# Side-chain choices in a minibinder against a horseshoe crab protein

The target was CB1 cannabinoid receptor-interacting protein 1-like isoform X1 from *Limulus polyphemus*, or possibly one domain of it.

Target sequence: MEKNNFKVMLYIKKDTENEQVFFKTDGQRFSTDKTIKLTVDTSYGFSVITRPPQIIQNISVMGTNVNTTEMTGDSSSLTYTFSWPSTGTQLTTKGKRDILPVVLEVKDNGSLTMNLQIKFYKLEDKQHYTWGTPLNHIEFECESKSGTSFVDIVKQTYR

Starting minibinder sequence: EIIEVEKDGYKAKLEVDDEKGTLTVYLYDIDKEEWIELLTLDLSKFFDYDIFLNPGKDTLNLELEFEDGSSEVIIYKLN

Computed backbone of the complex, before any changes:
Amino acid sequence: MEKNNFKVMLYIKKDTENEQVFFKTDGQRFSTDKTIKLTVDTSYGFSVITRPPQIIQNISVMGTNVNTTEMTGDSSSLTYTFSWPSTGTQLTTKGKRDILPVVLEVKDNGSLTMNLQIKFYKLEDKQHYTWGTPLNHIEFECESKSGTSFVDIVKQTYR
Amino acid sequence: EIIEVEKDGYKAKLEVDDEKGTLTVYLYDIDKEEWIELLTLDLSKFFDYDIFLNPGKDTLNLELEFEDGSSEVIIYKLN
Repeated sequence: MEKNNFKVMLYIKKDTENEQVFFKTDGQRFSTDKTIKLTVDTSYGFSVITRPPQIIQNISVMGTNVNTTEMTGDSSSLTYTFSWPSTGTQLTTKGKRDILPVVLEVKDNGSLTMNLQIKFYKLEDKQHYTWGTPLNHIEFECESKSGTSFVDIVKQTYR
Repeated sequence: EIIEVEKDGYKAKLEVDDEKGTLTVYLYDIDKEEWIELLTLDLSKFFDYDIFLNPGKDTLNLELEFEDGSSEVIIYKLN
């Protein structure tokens, strides 16, 4: 049985002014207990760090391929960056949460799907979307096995 | 719309009525086999809401976020 284990660290910040993104702890009726707070009509900068290094052949957000502008790294990690605009997303309905799928096609490992739980806010609702904990990154502990076309997330930690 | 939560044998629900503009909290009484209405609130006063059961503390929590960014938790005893 062949296994490959690696970490993915995901960073998200607003492109303008490099502002922090916030998250909060949510209750039992949502798919995950953490909700990332984003605004509509906003450009977000993503950084994806793989440890040990993994070749990512494609990245998509909400089913749309993104243009990764940089692959940098060393013997211990590779970093990929891209921008994603929340243009066209709708405000999250009261009492609900949305899912933002971020999919990595990892060479020799298959598809890794990071289903981020999101609430989308209006730009003017700063008192709401800055309430919570500043998000540094999300750490995904990943595992793939020979004979499968997907990567399992065995642990996810918000930092 | 009906939002139900269940944990450790306890059941609770929120009824969200957009036409009436109300948010109603219910707790299921196992002995009577019926839903007990606990509270009805004006939905327009809230930016967001959630409900959860915490049987370890013997509580049902209604979390409310107001338009000004403040929040409140209303707590009911399960037993």

Nothing was measured in a laboratory: every structure and every effect on binding was a computed prediction.

## 1. Candidate F52P

The binder's Phe52, on strand 5, rested against the target's Gln28. For the F52P variant, binding was predicted to deteriorate. Proline only grazed the target's Gly27, the binder's Leu53 lost its backbone hydrogen bond to Gln28, and the binder's Asp50 stopped packing against the target's Arg29. Proline restricts the backbone and has no amide hydrogen, so it probably distorted the strand. The starting sequence remained the working design.

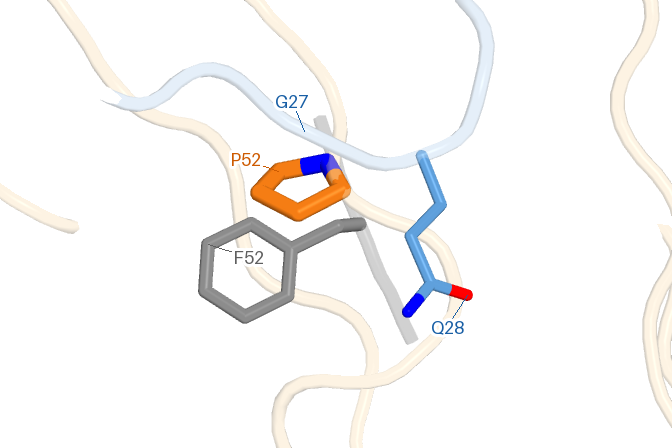
F52P beside the target's Gly27 and Gln28, with the old side chain in gray, the new one in orange and target residues in blue. These views use one predicted model apiece and draw its polar contacts as dashes; a bond that most other predictions lack is treated as absent in the text.

## 2. Candidate V5I with L23I

The binder's Val5, on strand 1, lay against the target's Arg29, while Leu23, on binder strand 3, had no consistent target contact. For the V5I and L23I variant, the predicted affinity improved, and it became the working design. Ile5 still met Arg29, Ile23 still had no steady partner, and the binder's Phe47 lost contact with the target's Lys119. Better coverage of Arg29 or better internal packing might have helped, but neither substitution was tested alone.

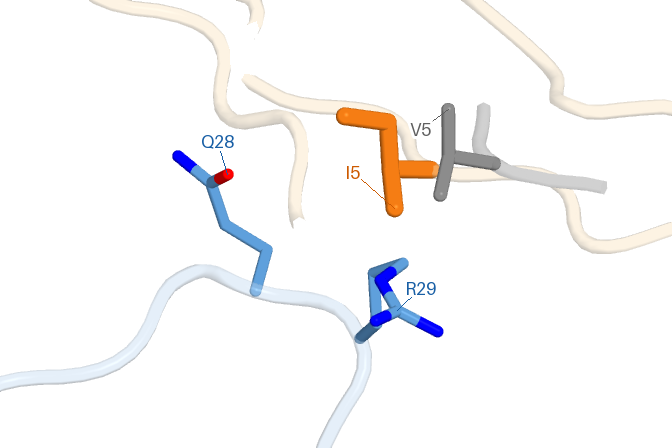
V5I with the target's Gln28 and Arg29.

## 3. Candidate D68A

Asp68, in a binder loop, only brushed the target's Gln127. Swapping in D68A left a weaker binder in the model, so aspartate stayed. Alanine brushed Gln127 too. The binder's Glu67 gained a salt bridge to the target's Lys94 and its Phe47 regained the target's Lys119, but its Tyr49 lost a backbone hydrogen bond to the target's Arg29. Local contacts did not explain the decline, although aspartate may have supported the loop's shape.

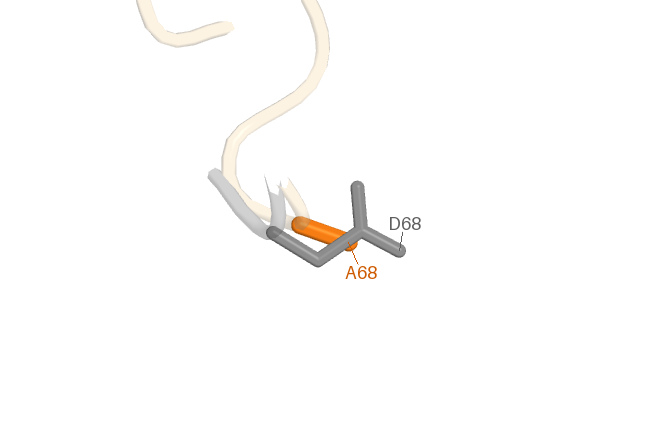
D68A, with no target residue near enough to be drawn.

## 4. Candidate L53I

Leu53, on binder strand 5, made a backbone hydrogen bond to the target's Gln28. For predicted binding, L53I was essentially inconsequential, and it was not adopted. Isoleucine made the same bond, presumably because a main-chain interaction depends little on which of two similar side chains is attached.

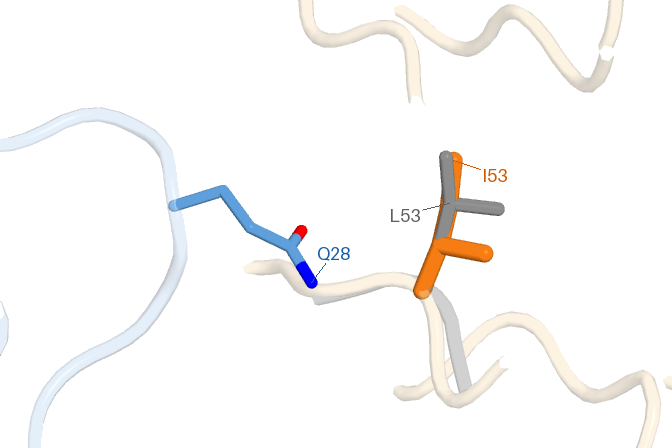
L53I next to the target's Gln28.

## 5. Candidate E65K

Glu65, on binder strand 6, lay against the target's His128 and hydrogen-bonded to it. The E65K substitution was predicted to leave the binder far less able to bind, and it was discarded. Lysine kept the packing but lost the hydrogen bond. The likely problem was that its positive amine could not accept a hydrogen bond as the carboxylate could.

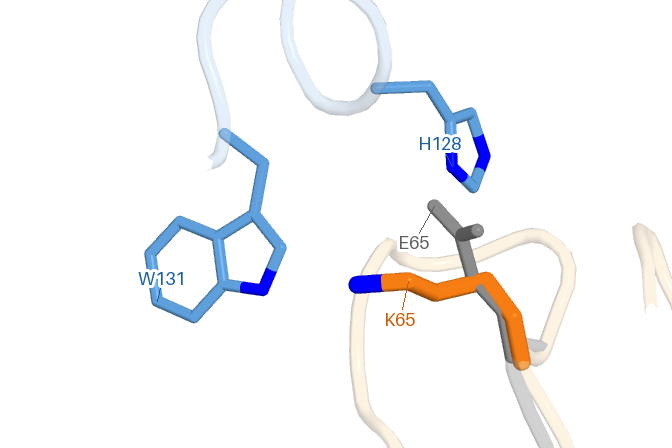
E65K with the target's His128 and Trp131.

## 6. Candidate I51W with F66Y

The binder's Ile51, on strand 5, touched the target's Arg29, and its Phe66, on strand 6, just reached the target's His128. For the I51W and F66Y variant, modelled binding deteriorated, and neither substitution was kept. Both new residues retained those contacts, and the binder's Asp48 gained packing against the target's Lys119. However, Arg29 lost its contact with the binder's Ile5 and its backbone hydrogen bond with the binder's Tyr49. Tryptophan may have crowded this cluster, though a cost from Tyr66 could not be excluded.

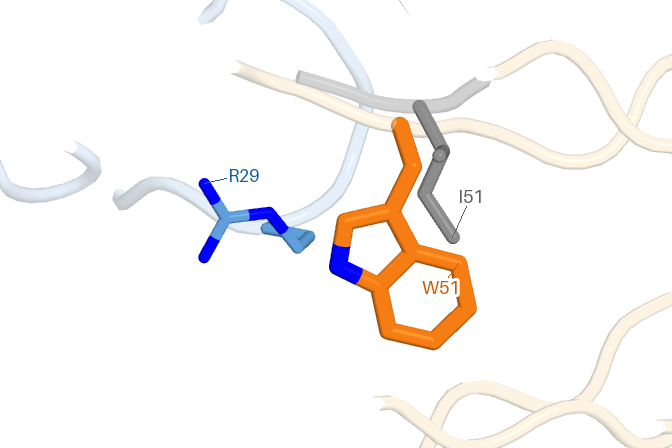
I51W beside the target's Arg29.

## 7. Candidate F47L with Y49E

On binder strand 5, Phe47 nestled against the target's Tyr121, Asp125 and His128. Tyr49, on the same strand, covered the target's Lys94 and Gly95 and made a backbone hydrogen bond to its Arg29. For the F47L and Y49E variant, the computed affinity declined steeply, and the working design stood. The variant could not be placed reliably on the target, so its contacts were unknown. Losing both aromatic rings plausibly removed much of the packing, but their shares could not be separated.

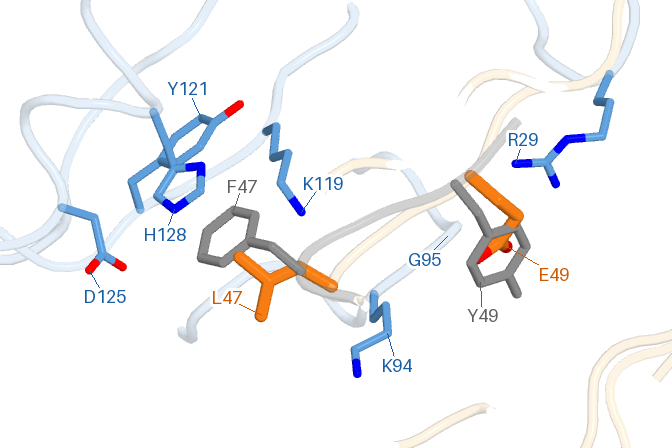
F47L and Y49E laid onto the earlier design's pose, with the target's Arg29, Lys94, Gly95, Tyr121, Asp125 and His128 among the residues drawn.

## 8. Candidate E65Q

This substitution returned to the binder's Glu65, the hydrogen-bond partner of the target's His128. Swapping in E65Q was expected to give a much weaker binder, so glutamate stayed. Glutamine lost His128 and only skimmed the target's Lys24, which formed a salt bridge with the binder's Glu63. Glutamine is close to glutamate in size but neutral. Together with the lysine result, this suggested that position 65 needed the negative carboxylate itself.

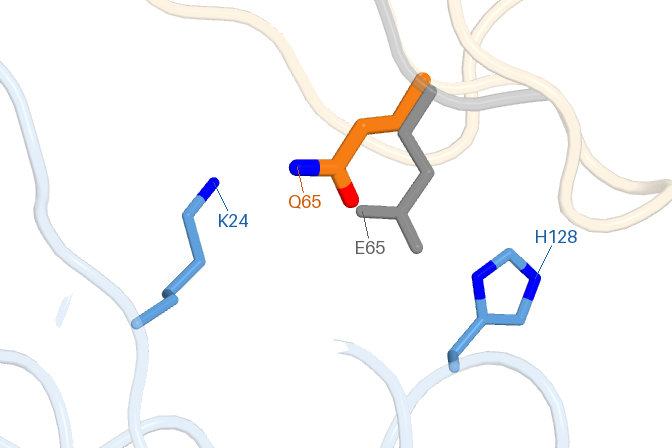
E65Q with the target's Lys24 and His128.

## 9. Candidate F47V

The binder's Phe47, which lay against the target's Tyr121, Asp125 and His128, was now changed alone. For predicted binding, F47V was very harmful, and it was dropped. Valine made only glancing contact with the target's Lys94, Lys119 and His128, and the binder's Glu65 and Glu67 both lost their hydrogen bonds to His128. New contacts by the binder's Asp48, Phe52 and Glu63 did not compensate. The large ring apparently filled this site and helped hold the neighbouring polar groups in position.

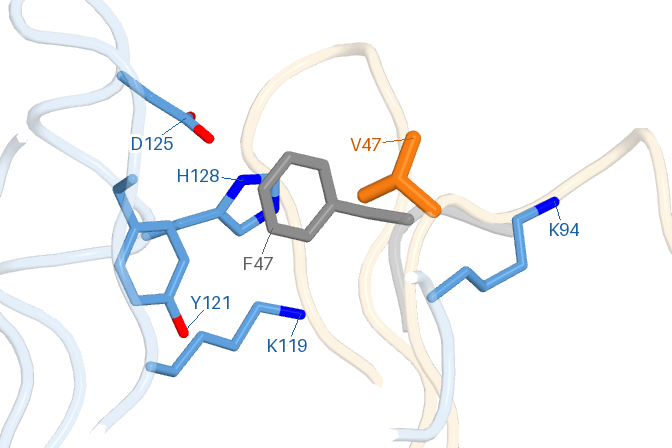
F47V among the target's Lys94, Lys119, Tyr121, Asp125 and His128.

## 10. Candidate E67R

Glu67, in a binder loop, made a backbone hydrogen bond to the target's His128. In the model, E67R left the binder much less able to bind, and it was not carried forward. No dependable binding arrangement emerged, so contacts could not explain the loss. One possibility was that a long, positive side chain was poorly tolerated near the target's Lys94.

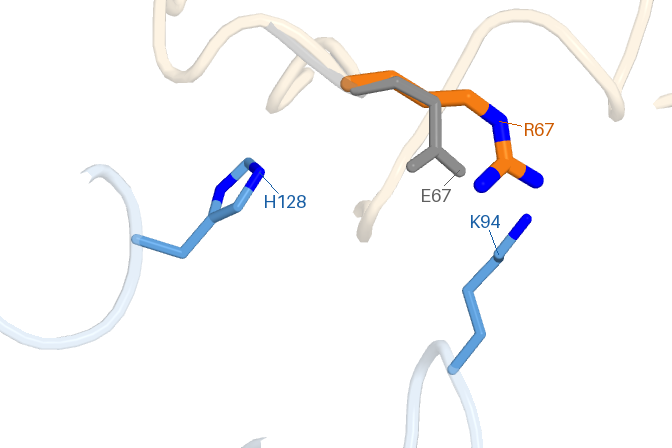
E67R with the target's Lys94 and His128.

## 11. Candidate I3V

Ile3, on binder strand 1, leaned on the target's Arg29. For the I3V variant, binding was predicted to improve, making it the new working design. Valine kept the Arg29 contact, and the binder's Phe52 gained packing against the target's Gly27. Valine is a carbon smaller but shares the branching that suits a strand, so it may have let the surfaces settle closer together.

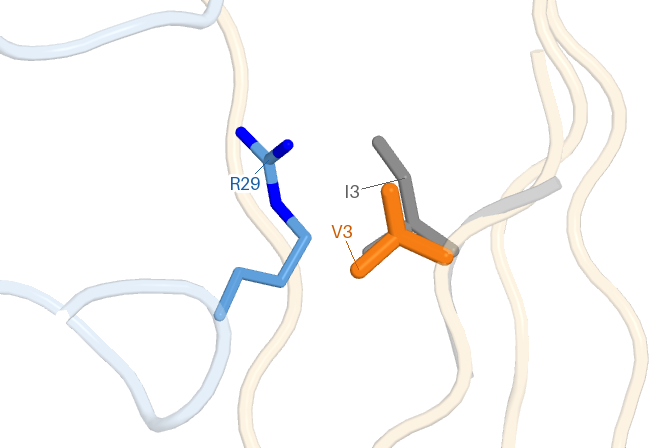
I3V next to the target's Arg29.

## 12. Candidate S71I

Ser71, on binder strand 7, hardly reached the target's Trp131. Swapping in S71I gave a stronger predicted binder, and the substitution joined the working design. Isoleucine packed against Trp131. The binder's Phe52 also extended its contact to the target's Thr25 and Asp26, and the binder's Glu63 formed a salt bridge with the target's Lys24. A larger nonpolar side chain probably matched the broad indole ring better than a small hydroxyl had.

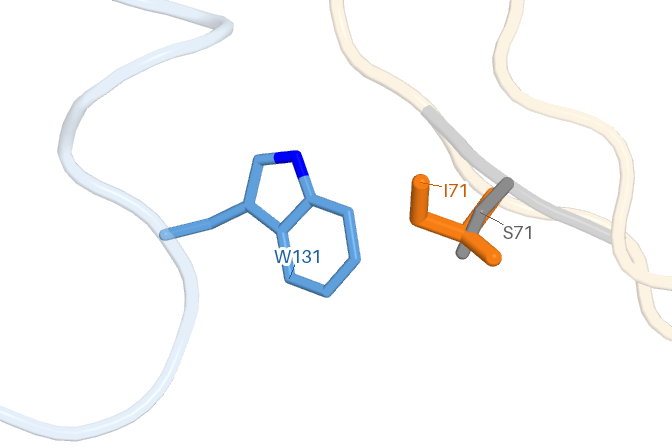
S71I beside the target's Trp131.

## 13. Candidate K7I with F66L

The binder's Lys7, on strand 1, and Phe66, on strand 6, lightly touched the target's Gln28 and His128, respectively. For modelled binding, K7I with F66L was harmful, and both were set aside. Ile7 packed against Gln28, while Leu66 remained marginal. The target's Lys24 switched its salt bridge from the binder's Glu63 to Glu65. These contacts gave no clear explanation. Both candidates that altered Phe66 had fared worse, but each carried a second substitution.

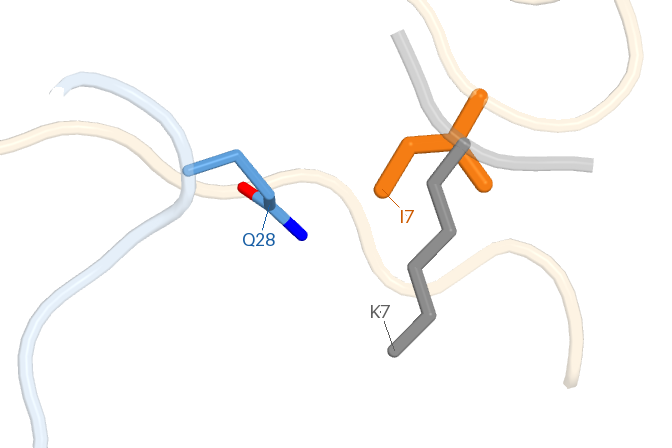
K7I with the target's Gln28.

## 14. Candidate L43D

Leu43, in a binder loop, formed a backbone hydrogen bond with the target's Lys94. The L43D substitution was expected to leave the binder about as able to bind as before, so leucine was retained. Aspartate kept the bond and added a salt bridge to Lys94. The binder's Asp50 gained packing against the target's Phe30, while the binder's Tyr49 lost packing against the target's Arg29. These changes may have cancelled, and a surface salt bridge often adds little because water already solvates both charges.

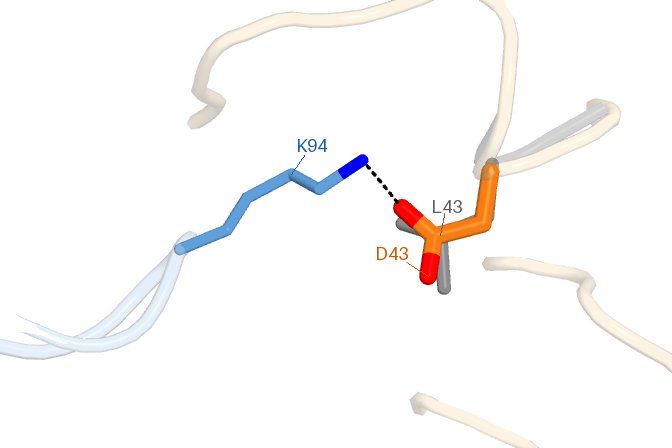
L43D next to the target's Lys94.

## 15. Candidate L14W

Leu14, on binder strand 2, sat against the target's Arg29. For the L14W variant, predicted binding deteriorated sharply, and the candidate was rejected. Tryptophan still touched Arg29, but the binder's Val3 and Tyr49 no longer packed there, and its Ile5 lost the target's Gln28. The bulky ring probably displaced its neighbours, echoing the contacts lost in the candidate containing I51W.

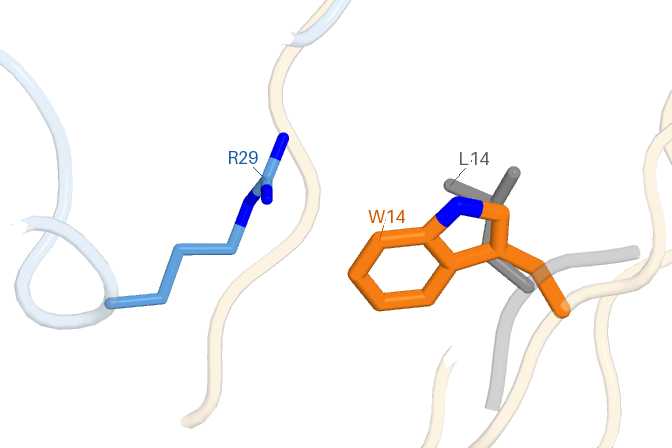
L14W beside the target's Arg29, with the old binder laid onto the new pose.

## 16. Candidate G69N

Gly69, on binder strand 7, made only faint contact with the target's Gln127 and His128. For the G69N variant, the computed affinity declined, so glycine stayed. Asparagine packed against both residues and hydrogen-bonded to His128 and to the backbone of Gln127. Meanwhile, the binder's Phe52 lost its packing against the target's Thr25, Asp26 and Gly27. The local gains may have shifted the binder at the expense of that patch, or the backbone may have needed glycine's flexibility.

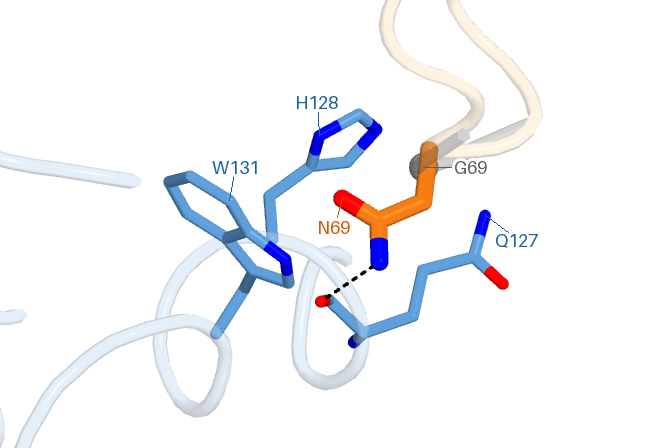
G69N with the target's Gln127, His128 and Trp131.

## 17. Candidate E67N

By this stage, the binder's loop residue Glu67 made backbone hydrogen bonds to the target's Gln127 and His128. Swapping in E67N left a roughly equal binder in the prediction, and the working design was unchanged. Asparagine kept only the bond to His128, while the binder's Phe47 gained contact with the target's Lys119. A negative charge thus seemed dispensable here, suggesting that arginine's positive charge or bulk had caused the earlier loss.

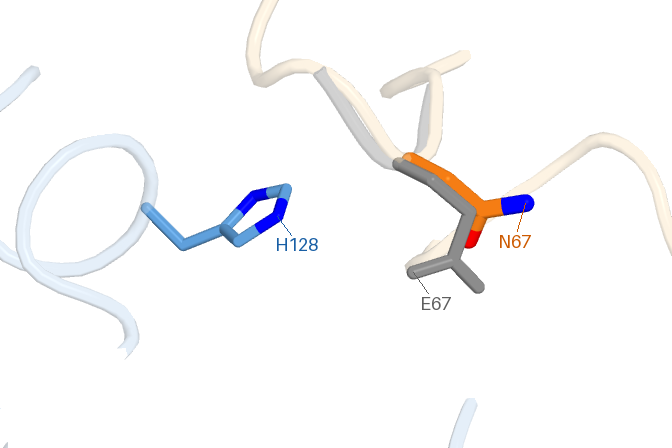
E67N next to the target's His128.

## 18. Candidate Y49A with E63D

The binder's Tyr49 lay against the target's Arg29, Lys94 and Gly95, with a backbone hydrogen bond to Arg29. Glu63, on binder strand 6, formed a salt bridge with the target's Lys24. For predicted binding, Y49A with E63D was severely harmful, and neither was kept. Alanine retained only the backbone bond, and the shorter Asp63 had no lasting target contact. Lys24 paired with the binder's Glu65 instead, and the binder's Phe52 traded the target's Thr25 and Asp26 for Gln28. Losing the tyrosine ring was a plausible cause, but the shortened acid could also have contributed.

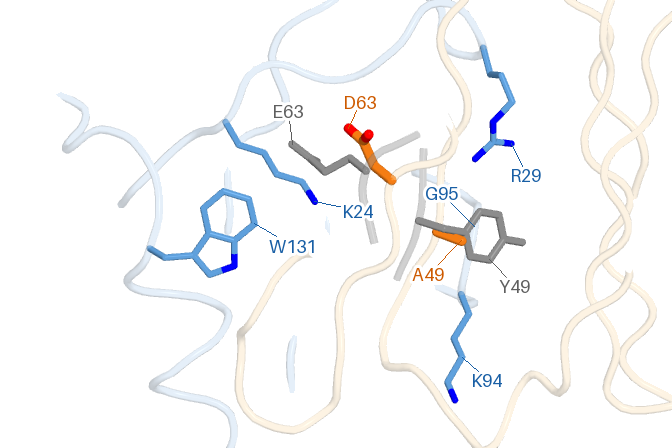
Y49A and E63D with the target's Lys24, Arg29, Lys94, Gly95 and Trp131.

## The final design

The best design overall was candidate 12, which carried I3V, V5I, L23I and S71I. It was predicted to bind far better than the starting design, and its interface was modelled with confidence.

Final sequence: EIVEIEKDGYKAKLEVDDEKGTITVYLYDIDKEEWIELLTLDLSKFFDYDIFLNPGKDTLNLELEFEDGSIEVIIYKLN

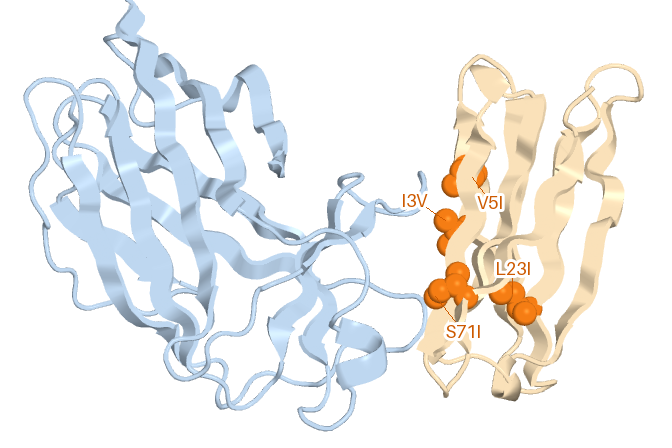
The whole final complex, with the target in pale blue, the binder in pale orange and side chains that differ from the start as orange spheres.

## What the predictions favored

Binder strand 5 carried the centre of the interface. The predictions favored phenylalanine at 47, against the target's Tyr121, Asp125 and His128. They probably also favored tyrosine at 49, although it was never changed alone. The binder's Asp48 formed salt bridges with the target's Arg97 and Lys119, and the binder's Asp50 with the target's Arg29, but neither aspartate was varied.

Around the target's Arg29, the preferred arrangement was a cluster of modest aliphatic side chains: the binder's Val3, Ile5, Leu14 and Ile51. Near the target's His128 and Trp131, the predictions favored a carboxylate at binder position 65 and a nonpolar side chain such as isoleucine at 71. Binder positions that bonded through the backbone were more forgiving, tolerating aspartate at 43, isoleucine at 53 and asparagine at 67.

The predictions argued against shrinking the binder's Phe47, removing the negative charge at 65 or crowding the aliphatic cluster with tryptophan. They also disfavored proline at binder position 52, arginine at 67, alanine at 68 and asparagine at 69. Extra hydrogen bonds or salt bridges did not guarantee better predicted binding when packing was lost elsewhere.